# Mutational series of an antibody Fv designed against a nuclear transport factor 2 family protein

The target was a nuclear transport factor 2 family protein from Alphaproteobacteria.

Target sequence: MAEEEINVEILRNAYNAWHETGGDTRVWSDVFADRLDWGSSMEAMPELVFTRQRAPKQEVIKHYEELASEWSMDFFRVNEFIARGERVIALGECSFTHRQTGRKVRGPKIDLWLFKNGKATEFMEY

Starting Fv (heavy chain, HC, and light chain, LC, each numbered sequentially): VH: QVQLQQSGPRLVRPSQTLSLTCAISGDSVSSDDASWSWIRQSPSRGLEWLGRTFYLGEWINKYAVSVESRITVNPDTSRNQFTLQLNSVTPEDTALYYCARNGGEEGMVFALGYWGQGTLVTVSS VL: QSALTQPASVSGSPGQSITISCTGTSSNPNFGKDLHWYQQHPDKAPKVLLYEATKRPSGVSSRFSGSKSGNTASLTISGLQAEDQADYHCQSKFKNNAWVFGGGTKLTVL

Predicted starting complex, target first:
């Protein structure tokens, strides 16, 4: 199986588990390398926008645990993967509801991934 | 105040479609903070959440796995109501059916604070 | 089968305190934030008793309190009164972002 197909299957399984569990962030623990380059530019949720160079995976997972404590997942679907070499782009759609206010956000989702040896070393949200 | 009024037949024969309506007053079915649910209750299974619909740019539905092959929840913005359709019913679908909406006070976002009066539907020959 | 396990029945005498448990199977760290309690008297629709495991809506007596630990939520009723005789249901988020109810607990006031 080509490297691209392996990396896509890793992500497909993780995104599917994430949706099925209602946003359990621990599904990502086996996907991330011990340290990765990580950032976010999701303007629809300004609370999530930040610039970051490098972080241990525990910090990345903790961030999404904190977001899950504030935002309830309505759905998260990845409709398409585009892969070339070590890079994968996940294209989909998601919806979240703010637990305190009931504010709902919904929109397209683009995630950029870089893999090395079956682990994600770069994760950028758009 | 939000009020939910249910209507529909109380006797349905096996293999037919159960159809119930929930009319909404004091709110809009397309309200951006609302989620509209159907729940049923029987002595053997207790309360059973069946599904919901909500509007967020388009209508989004979620259904319980136990009924997802047979259920449809349809909003109707022109009549300000939402309906339950449950296909291919059996006597095990005999239950008291409720419609419900989330909310009821500030900060209470997901809990179901508004309920219809209930409709007992019997599935029998 | 049920994602939320409740005892089928609980009993107590007036003035006592009782506790009803609701245990999920999920390892979801936000279990309490998704968990709600309903009180249901005979021939009535359920009403919200507690939301997000511990929060009490306006108009609900402070005799009703909630707690959570791990995947277990607890509803405590102190100073038990005859009108507390009812069915009690927990509700939480479940697989595929669906919602589920526990099996329900019948409280008998002796």
């Amino acid at each position: 199986m080509a490297e691209e197909e392996i990396n896509v299957e890793i992500l497909r399984n993780a995104y599917n588990a994430w949706h099925e569990t209602g946003g359990d962030t621990r599904v990502w623990s086996d996907v991330f390398a011990d340290r990765l380059d990580w950032g976010s530019s999701m303007e629809a949720m300004p609370e999530l926008v930040f610039t970051r160079q490098r972080a241990p995976k525990q910090e990345v997972i903790k961030h999404y645990e904190e977001l899950a404590s504030e935002w309830s997942m309505d759905f998260f679907r990845v409709n398409e993967f585009i892969a070339r070499g070590e890079r994968v782009i996940a294209l989909g759609e998601c919806s979240f509801t703010h637990r305190q206010t009931g504010r709902k956000v919904r929109g397209p989702k683009i995630d950029l991934w870089l893999f090395k040896n079956g682990k994600a070393t770069e994760f950028m949200e758009y | 105040q939000v009020q939910l009024q249910q209507s529909g037949p109380r006797l349905v024969r096996p293999s037919q479609t159960l159809s119930l309506t929930c009319a909404i007053s004091g709110d809009s079915v397309s309200s951006d903070d609302a989620s509209w649910s159907w729940i049923r209750q029987s002595p053997s299974r207790g309360l059973e959440w069946l599904g919901r619909t909500f509007y967020l740019g388009e209508w989004i539905n979620k259904y319980a796995v136990s009924v997802e092959s047979r259920i449809t929840v349809n909003p109707d913005t022109s009549r300000n109501q939402f309906t339950l359709q449950l296909n291919s019913v059996t006597p095990e679908d005999t239950a008291l059916y409720y419609c419900a909406r989330n909310g009821g006070e500030e900060g209470m976002v997901f809990a179901l604070g508004y309920w219809g009066q209930g409709t007992l539907v019997t599935v029998s020959s | 089968q049920s994602a939320l396990t409740q005892p089928a029945s609980v009993s107590g005498s007036p003035g006592q305190s009782i506790t009803i448990s609701c245990t999920g199977t999920s390892s979801n760290p936000n279990f309490g934030k998704d968990l709600h309690w309903y009180q249901q008297h005979p021939d009535k629709a359920p009403k919200v008793l507690l939301y997000e495991a511990t929060k009490r809506p306006s108009g609900v007596s402070s005799r009703f309190s909630g707690s959570k630990s791990g995947n277990t939520a607890s509803l405590t009723i102190s100073g038990l009164q005859a009108e507390d005789q009812a069915d009690y249901h927990c509700q939480s988020k479940f697989k595929n972002n669906a919602w589920v109810f526990g099996g329900g607990t019948k409280l008998t006031v002796l």

All structures and outcomes described here were predicted by computation, and none was measured.

## 1. HC D32E/F110L and LC K95R

In the starting design, HC D32 made a backbone hydrogen bond to target K104, HC F110 packed against target S72, T97 and R99, and LC K95 grazed target E20. The mutations were predicted to be tolerated, with no clear gain, so the starting design remained the current lead.

HC E32 lost the hydrogen bond and HC L110 packed only on target T97, while LC R95 settled against target E20. Elsewhere, HC R52 gained a salt bridge to target D74, and hydrogen bonds to target H19, E20 and R106 were rearranged or lost. These changes may have offset one another.

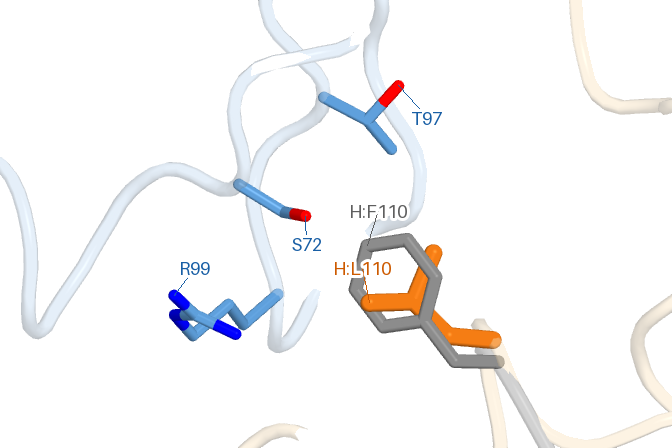
HC F110L near target S72, T97 and R99, with the old side chain in gray, the new one in orange and target residues in blue. Throughout, dashed lines are the polar contacts of just the one model drawn; the text follows the consensus of the predictions, so the two can differ.

## 2. HC V109H and LC K33S

HC V109 lay against target R99, Q100 and G102, and LC K33 also rested on target R99. This mutant came out behind in the prediction and was set aside.

No reliable bound structure was obtained. A larger, polar histidine may have fitted the target loop poorly, or serine may have been too short to reach target R99, but the two effects were not separated.

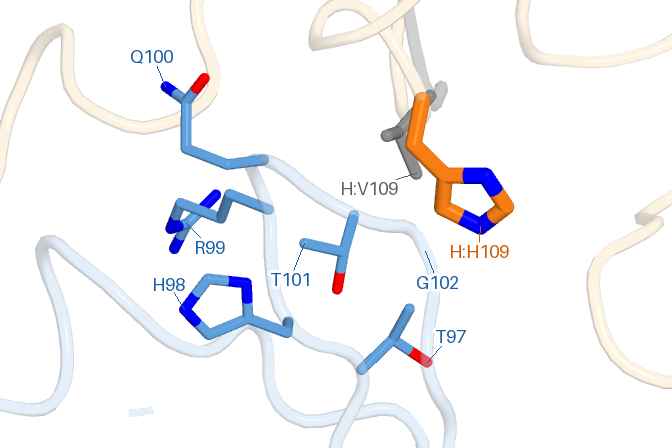
HC V109H beside the target segment from T97 to G102.

## 3. HC F54Y and LC N30G/K33R

HC F54 contacted target K104, LC N30 sat against target A68 and S69, and LC K33 touched target R99. Together the mutations were predicted to diminish binding, and the current lead was retained.

The model could not place the mutant with confidence. Glycine may have loosened CDR-L1, or the broader charged group of arginine may have been awkward beside target R99. A contribution from the tyrosine could not be excluded.

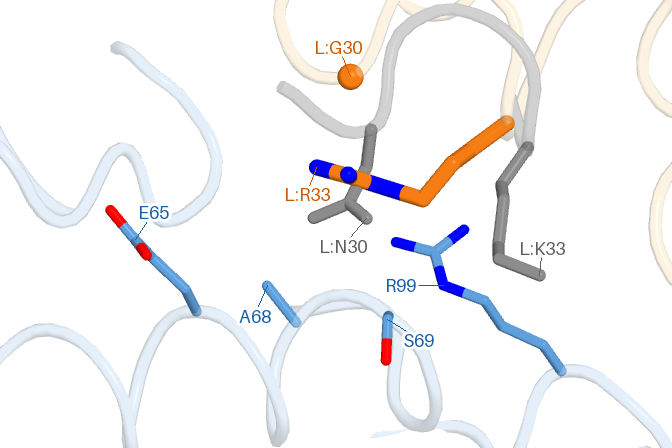
LC N30G/K33R with target E65, A68, S69 and R99.

## 4. LC N30P

LC N30, which packed on the helical target residues A68 and S69, was replaced with proline. The result was a predicted loss, and the mutation was not kept.

The new contacts were uncertain. Proline restricts the backbone and lacks an amide hydrogen, so it may have distorted CDR-L1 where the loop met the target helix.

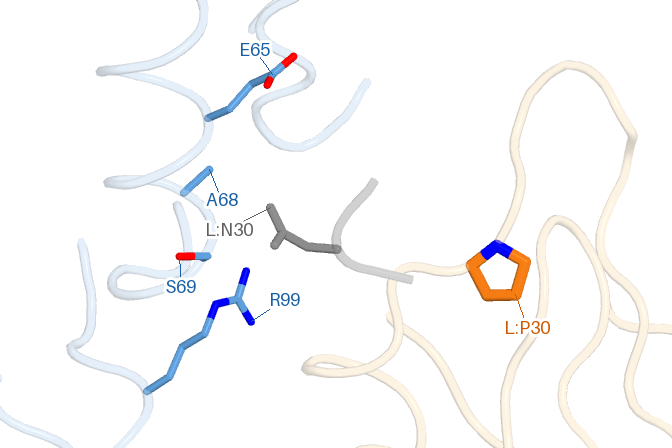
LC N30P superimposed on the current lead's pose, near target E65, A68, S69 and R99.

## 5. HC D33T/S35T

In CDR-H1, HC D33 only brushed target K104, and HC S35 had no persistent target contact. The pair was predicted to boost binding, and this mutant became the current lead.

HC T33 lightly touched target T101, G102 and K104, and HC T35 just reached K104. LC N96 gained packing on target H19, while HC D32 lost its backbone hydrogen bond to target K104. Such modest changes did not clearly explain the gain. The β-branched threonines may have helped to shape CDR-H1, although neither could be credited alone.

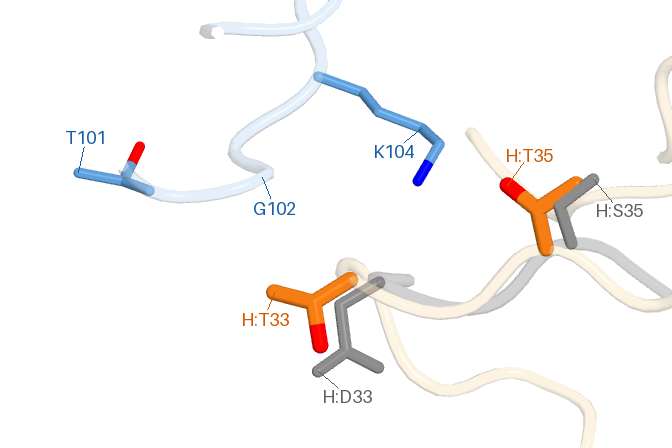
HC D33T/S35T with target T101, G102 and K104.

## 6. HC F54Y/G107N and LC N97V

HC F54 packed against target D74 and K104, and HC G107 skimmed target R99 and Q100. LC N97 hydrogen-bonded to target H19, including its backbone, and lay against target M73 and D74. The combination was predicted to be harmful and was dropped.

HC Y54 gained a hydrogen bond to target S95 but lost the packing on D74, and HC N107 only grazed target Q100. LC V97 preserved the packing at its position, but its nonpolar side chain could not hydrogen-bond to target H19. That loss was a plausible cause, though it was not isolated.

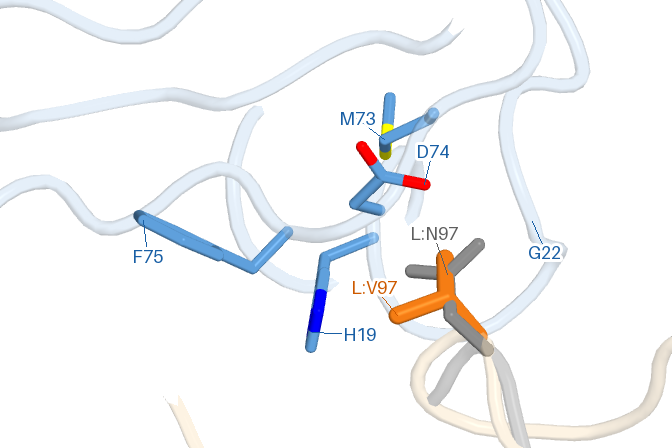
LC N97V among target H19, G22, M73, D74 and F75.

## 7. HC G107E and LC S27D/K33T

HC G107 made glancing contact with target R99 and Q100, LC S27 hydrogen-bonded to target R26, and LC K33 lay along target R99. The mutant came out far behind the current lead in the prediction and was discarded.

No dependable pose emerged. Glutamate may have crowded CDR-H3 or prevented a conformation open to glycine. As in mutant 2, a shorter side chain at LC 33 accompanied a loss, but again alongside other changes.

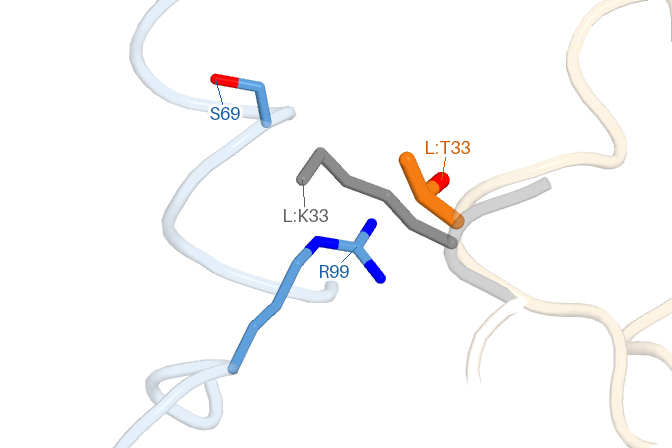
LC K33T overlaid on the current lead's pose, beside target S69 and R99.

## 8. HC F110R and LC N97G

HC F110 rested on target S72, T97 and R99, while LC N97 hydrogen-bonded to target H19 and packed on M73 and D74. Replacing both was predicted to be severely damaging, leaving the current lead unchanged.

The complex could not be modelled reliably. Arginine would have brought a positive charge close to target R99, and glycine removed the amide that engaged target H19, so two parts of the interface may have weakened together.

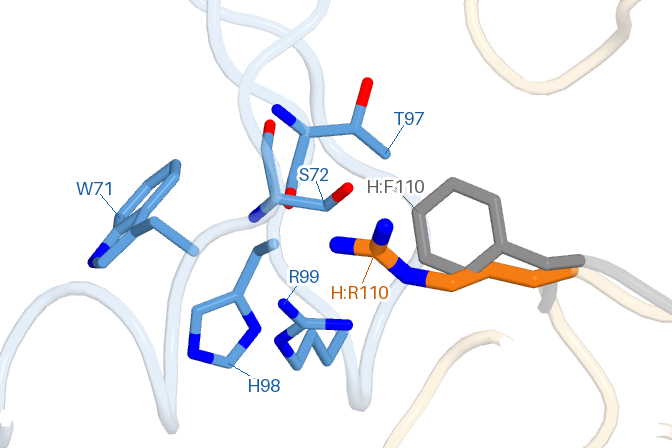
HC F110R placed on the current lead's pose, near target S72, T97 and R99.

## 9. HC T33D/A34N/V109L

HC T33 lightly touched target T101, G102 and K104, HC A34 brushed target K104, and HC V109 packed along target R99 to G102. A large predicted loss followed, and none of the mutations was carried forward.

The bound arrangement was unresolved. HC T33D reversed part of mutant 5, and leucine may have fitted the target loop less well than the more compact valine. The role of the asparagine remained unknown.

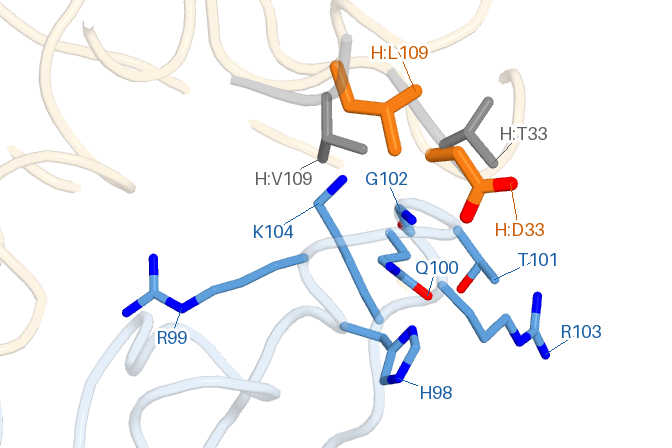
HC T33D/V109L beside the target segment from H98 to K104.

## 10. HC D32E

In the current lead, HC D32 had only marginal contact with target G102 and K104. Lengthening it to glutamate was predicted to diminish binding sharply, and the mutant was rejected.

There was no trustworthy pose from which to explain the result. The charge was unchanged, and the same mutation had been tolerated within mutant 1, suggesting that its effect depended on the rest of the binder.

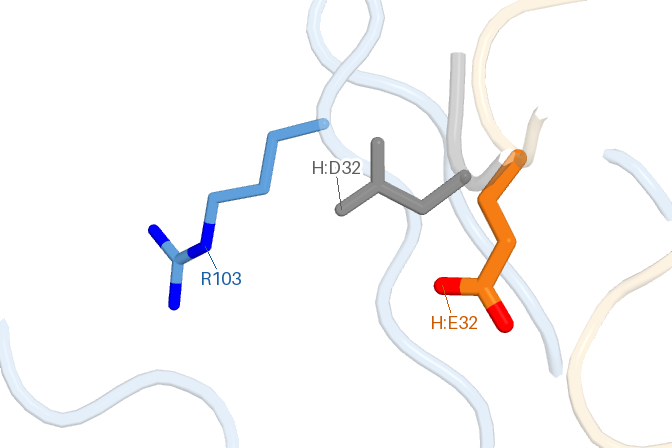
HC D32E with target R103.

## 11. LC N30Y

LC N30, by now only grazing target A68, S69 and R99, was changed to tyrosine. The mutation was predicted to be advantageous and joined HC D33T/S35T in the current lead.

LC Y30 packed against target A68. The ring probably reached the helix surface more effectively than asparagine, without the backbone restriction of proline or the added flexibility of glycine.

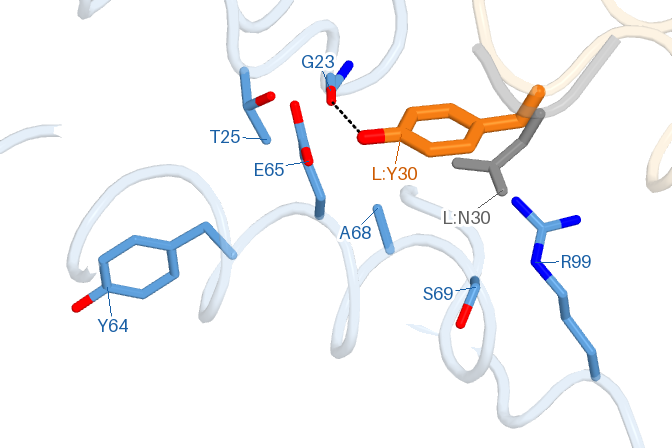
LC N30Y near target Y64, E65, A68, S69 and R99.

## 12. HC T33D/F110H

HC T33 skimmed target T101, G102 and K104, and HC F110 packed against target S72, T97 and R99. In the prediction this mutant fell far behind the current lead, and it was not retained.

HC D33 still brushed target G102 and K104, but not T101, and HC H110 packed only on target T97. Leucine had shown the same reduced packing in the tolerated mutant 1, so those lost contacts were an incomplete explanation. The polarity of histidine, the returning aspartate or the absence of compensating contacts may have mattered.

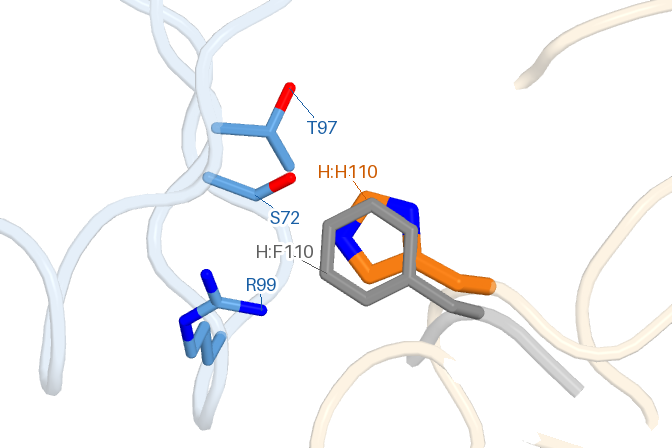
HC F110H with target S72, T97 and R99.

## 13. HC A34R/F110H and LC N96G

HC A34 just reached target K104, and HC F110 lay on target S72, T97 and R99. LC N96 packed against target H19 and E20 and shared a backbone-to-backbone hydrogen bond with E20. The set was predicted to be very harmful, so the current lead stood.

No contacts could be assigned with confidence. Possible causes included repulsion between arginine and target K104, poorer hydrophobic packing at HC 110 and a more flexible CDR-L3.

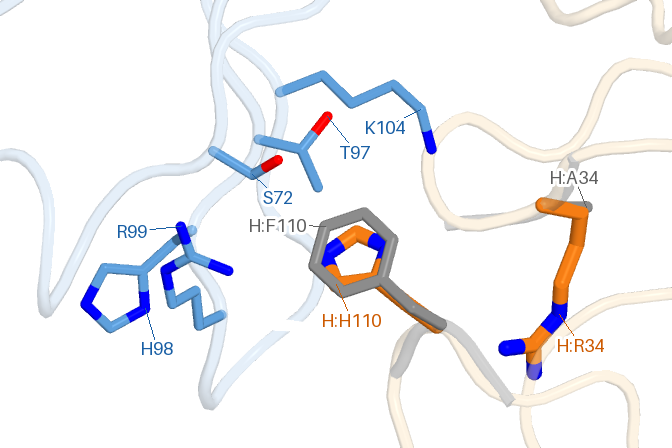
HC A34R/F110H superimposed on the current lead's pose, with target S72, T97, R99 and K104.

## 14. HC D32E/L56D and LC Y30N

HC D32 grazed target G102 and K104. HC L56 packed along target K104, V105 and R106, with a backbone hydrogen bond to R106, and LC Y30 rested on target A68. This mutant came out ahead in the prediction and became the current lead.

HC D56 kept the backbone hydrogen bond and exchanged the leucine's packing for a salt bridge to target R106, which HC E58 also engaged. HC E32 made a backbone hydrogen bond to target K104. LC N30 returned to light contact, and LC P29 lost its packing on target D24. Because HC D32E alone had been a predicted loss and tyrosine had been favored at LC 30, the new salt bridge was the likeliest source of the gain, although HC L56D was never examined alone.

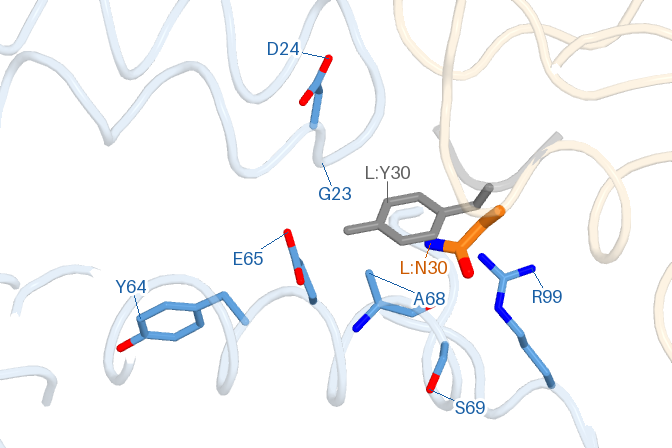
LC Y30N near target D24, Y64, E65, A68, S69 and R99.

## Final design and interface preferences

Mutant 14 was the best design overall and came out far ahead of the start in the prediction. It differed from the starting design by HC D32E/D33T/S35T/L56D, with no net change in LC.

Final Fv sequence: VH: QVQLQQSGPRLVRPSQTLSLTCAISGDSVSSETATWSWIRQSPSRGLEWLGRTFYDGEWINKYAVSVESRITVNPDTSRNQFTLQLNSVTPEDTALYYCARNGGEEGMVFALGYWGQGTLVTVSS VL: QSALTQPASVSGSPGQSITISCTGTSSNPNFGKDLHWYQQHPDKAPKVLLYEATKRPSGVSSRFSGSKSGNTASLTISGLQAEDQADYHCQSKFKNNAWVFGGGTKLTVL

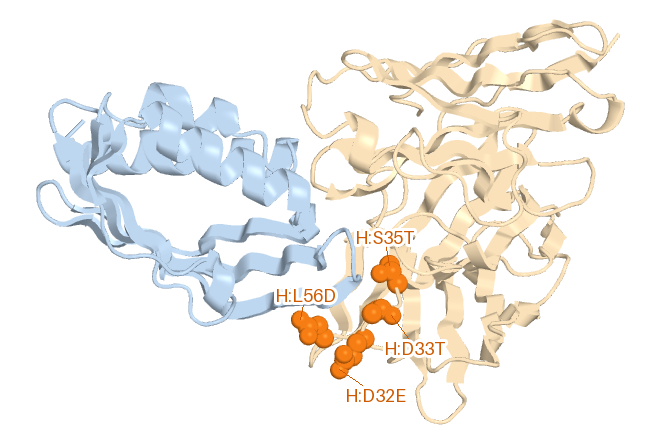
The whole final complex, with the target in pale blue, the binder in pale orange and side chains that differ from the start as orange spheres.

The predictions favored a binder that met the target's basic residues with acidic side chains: HC D56 and E58 at target R106, and LC D34 at target R99. Hydrophobic packing surrounded these pairs, with compact HC V109 on the target's R99 to G102 segment, aromatic HC F110 on target S72, T97 and R99, HC F54 on target D74 and K104, and HC I60 on target F75 and R106. Polar LC side chains completed the modelled interface, with LC S27 at target R26, LC K93 at target S72 and M73, LC K95 at target E20, and LC N96 and N97 around target H19.

The predictions also favored the threonine pair at HC 33 and 35. Tyrosine at LC 30 was predicted to be helpful, although it was never combined with HC D56. Among single mutations, the predictions argued against LC N30P and against HC D32E on its own. With less certainty, since these came only in combinations, they disfavored polar or cationic residues at HC 110, larger residues at HC 34, 107 or 109, tyrosine at HC 54, and replacement of LC K33, N96 or N97.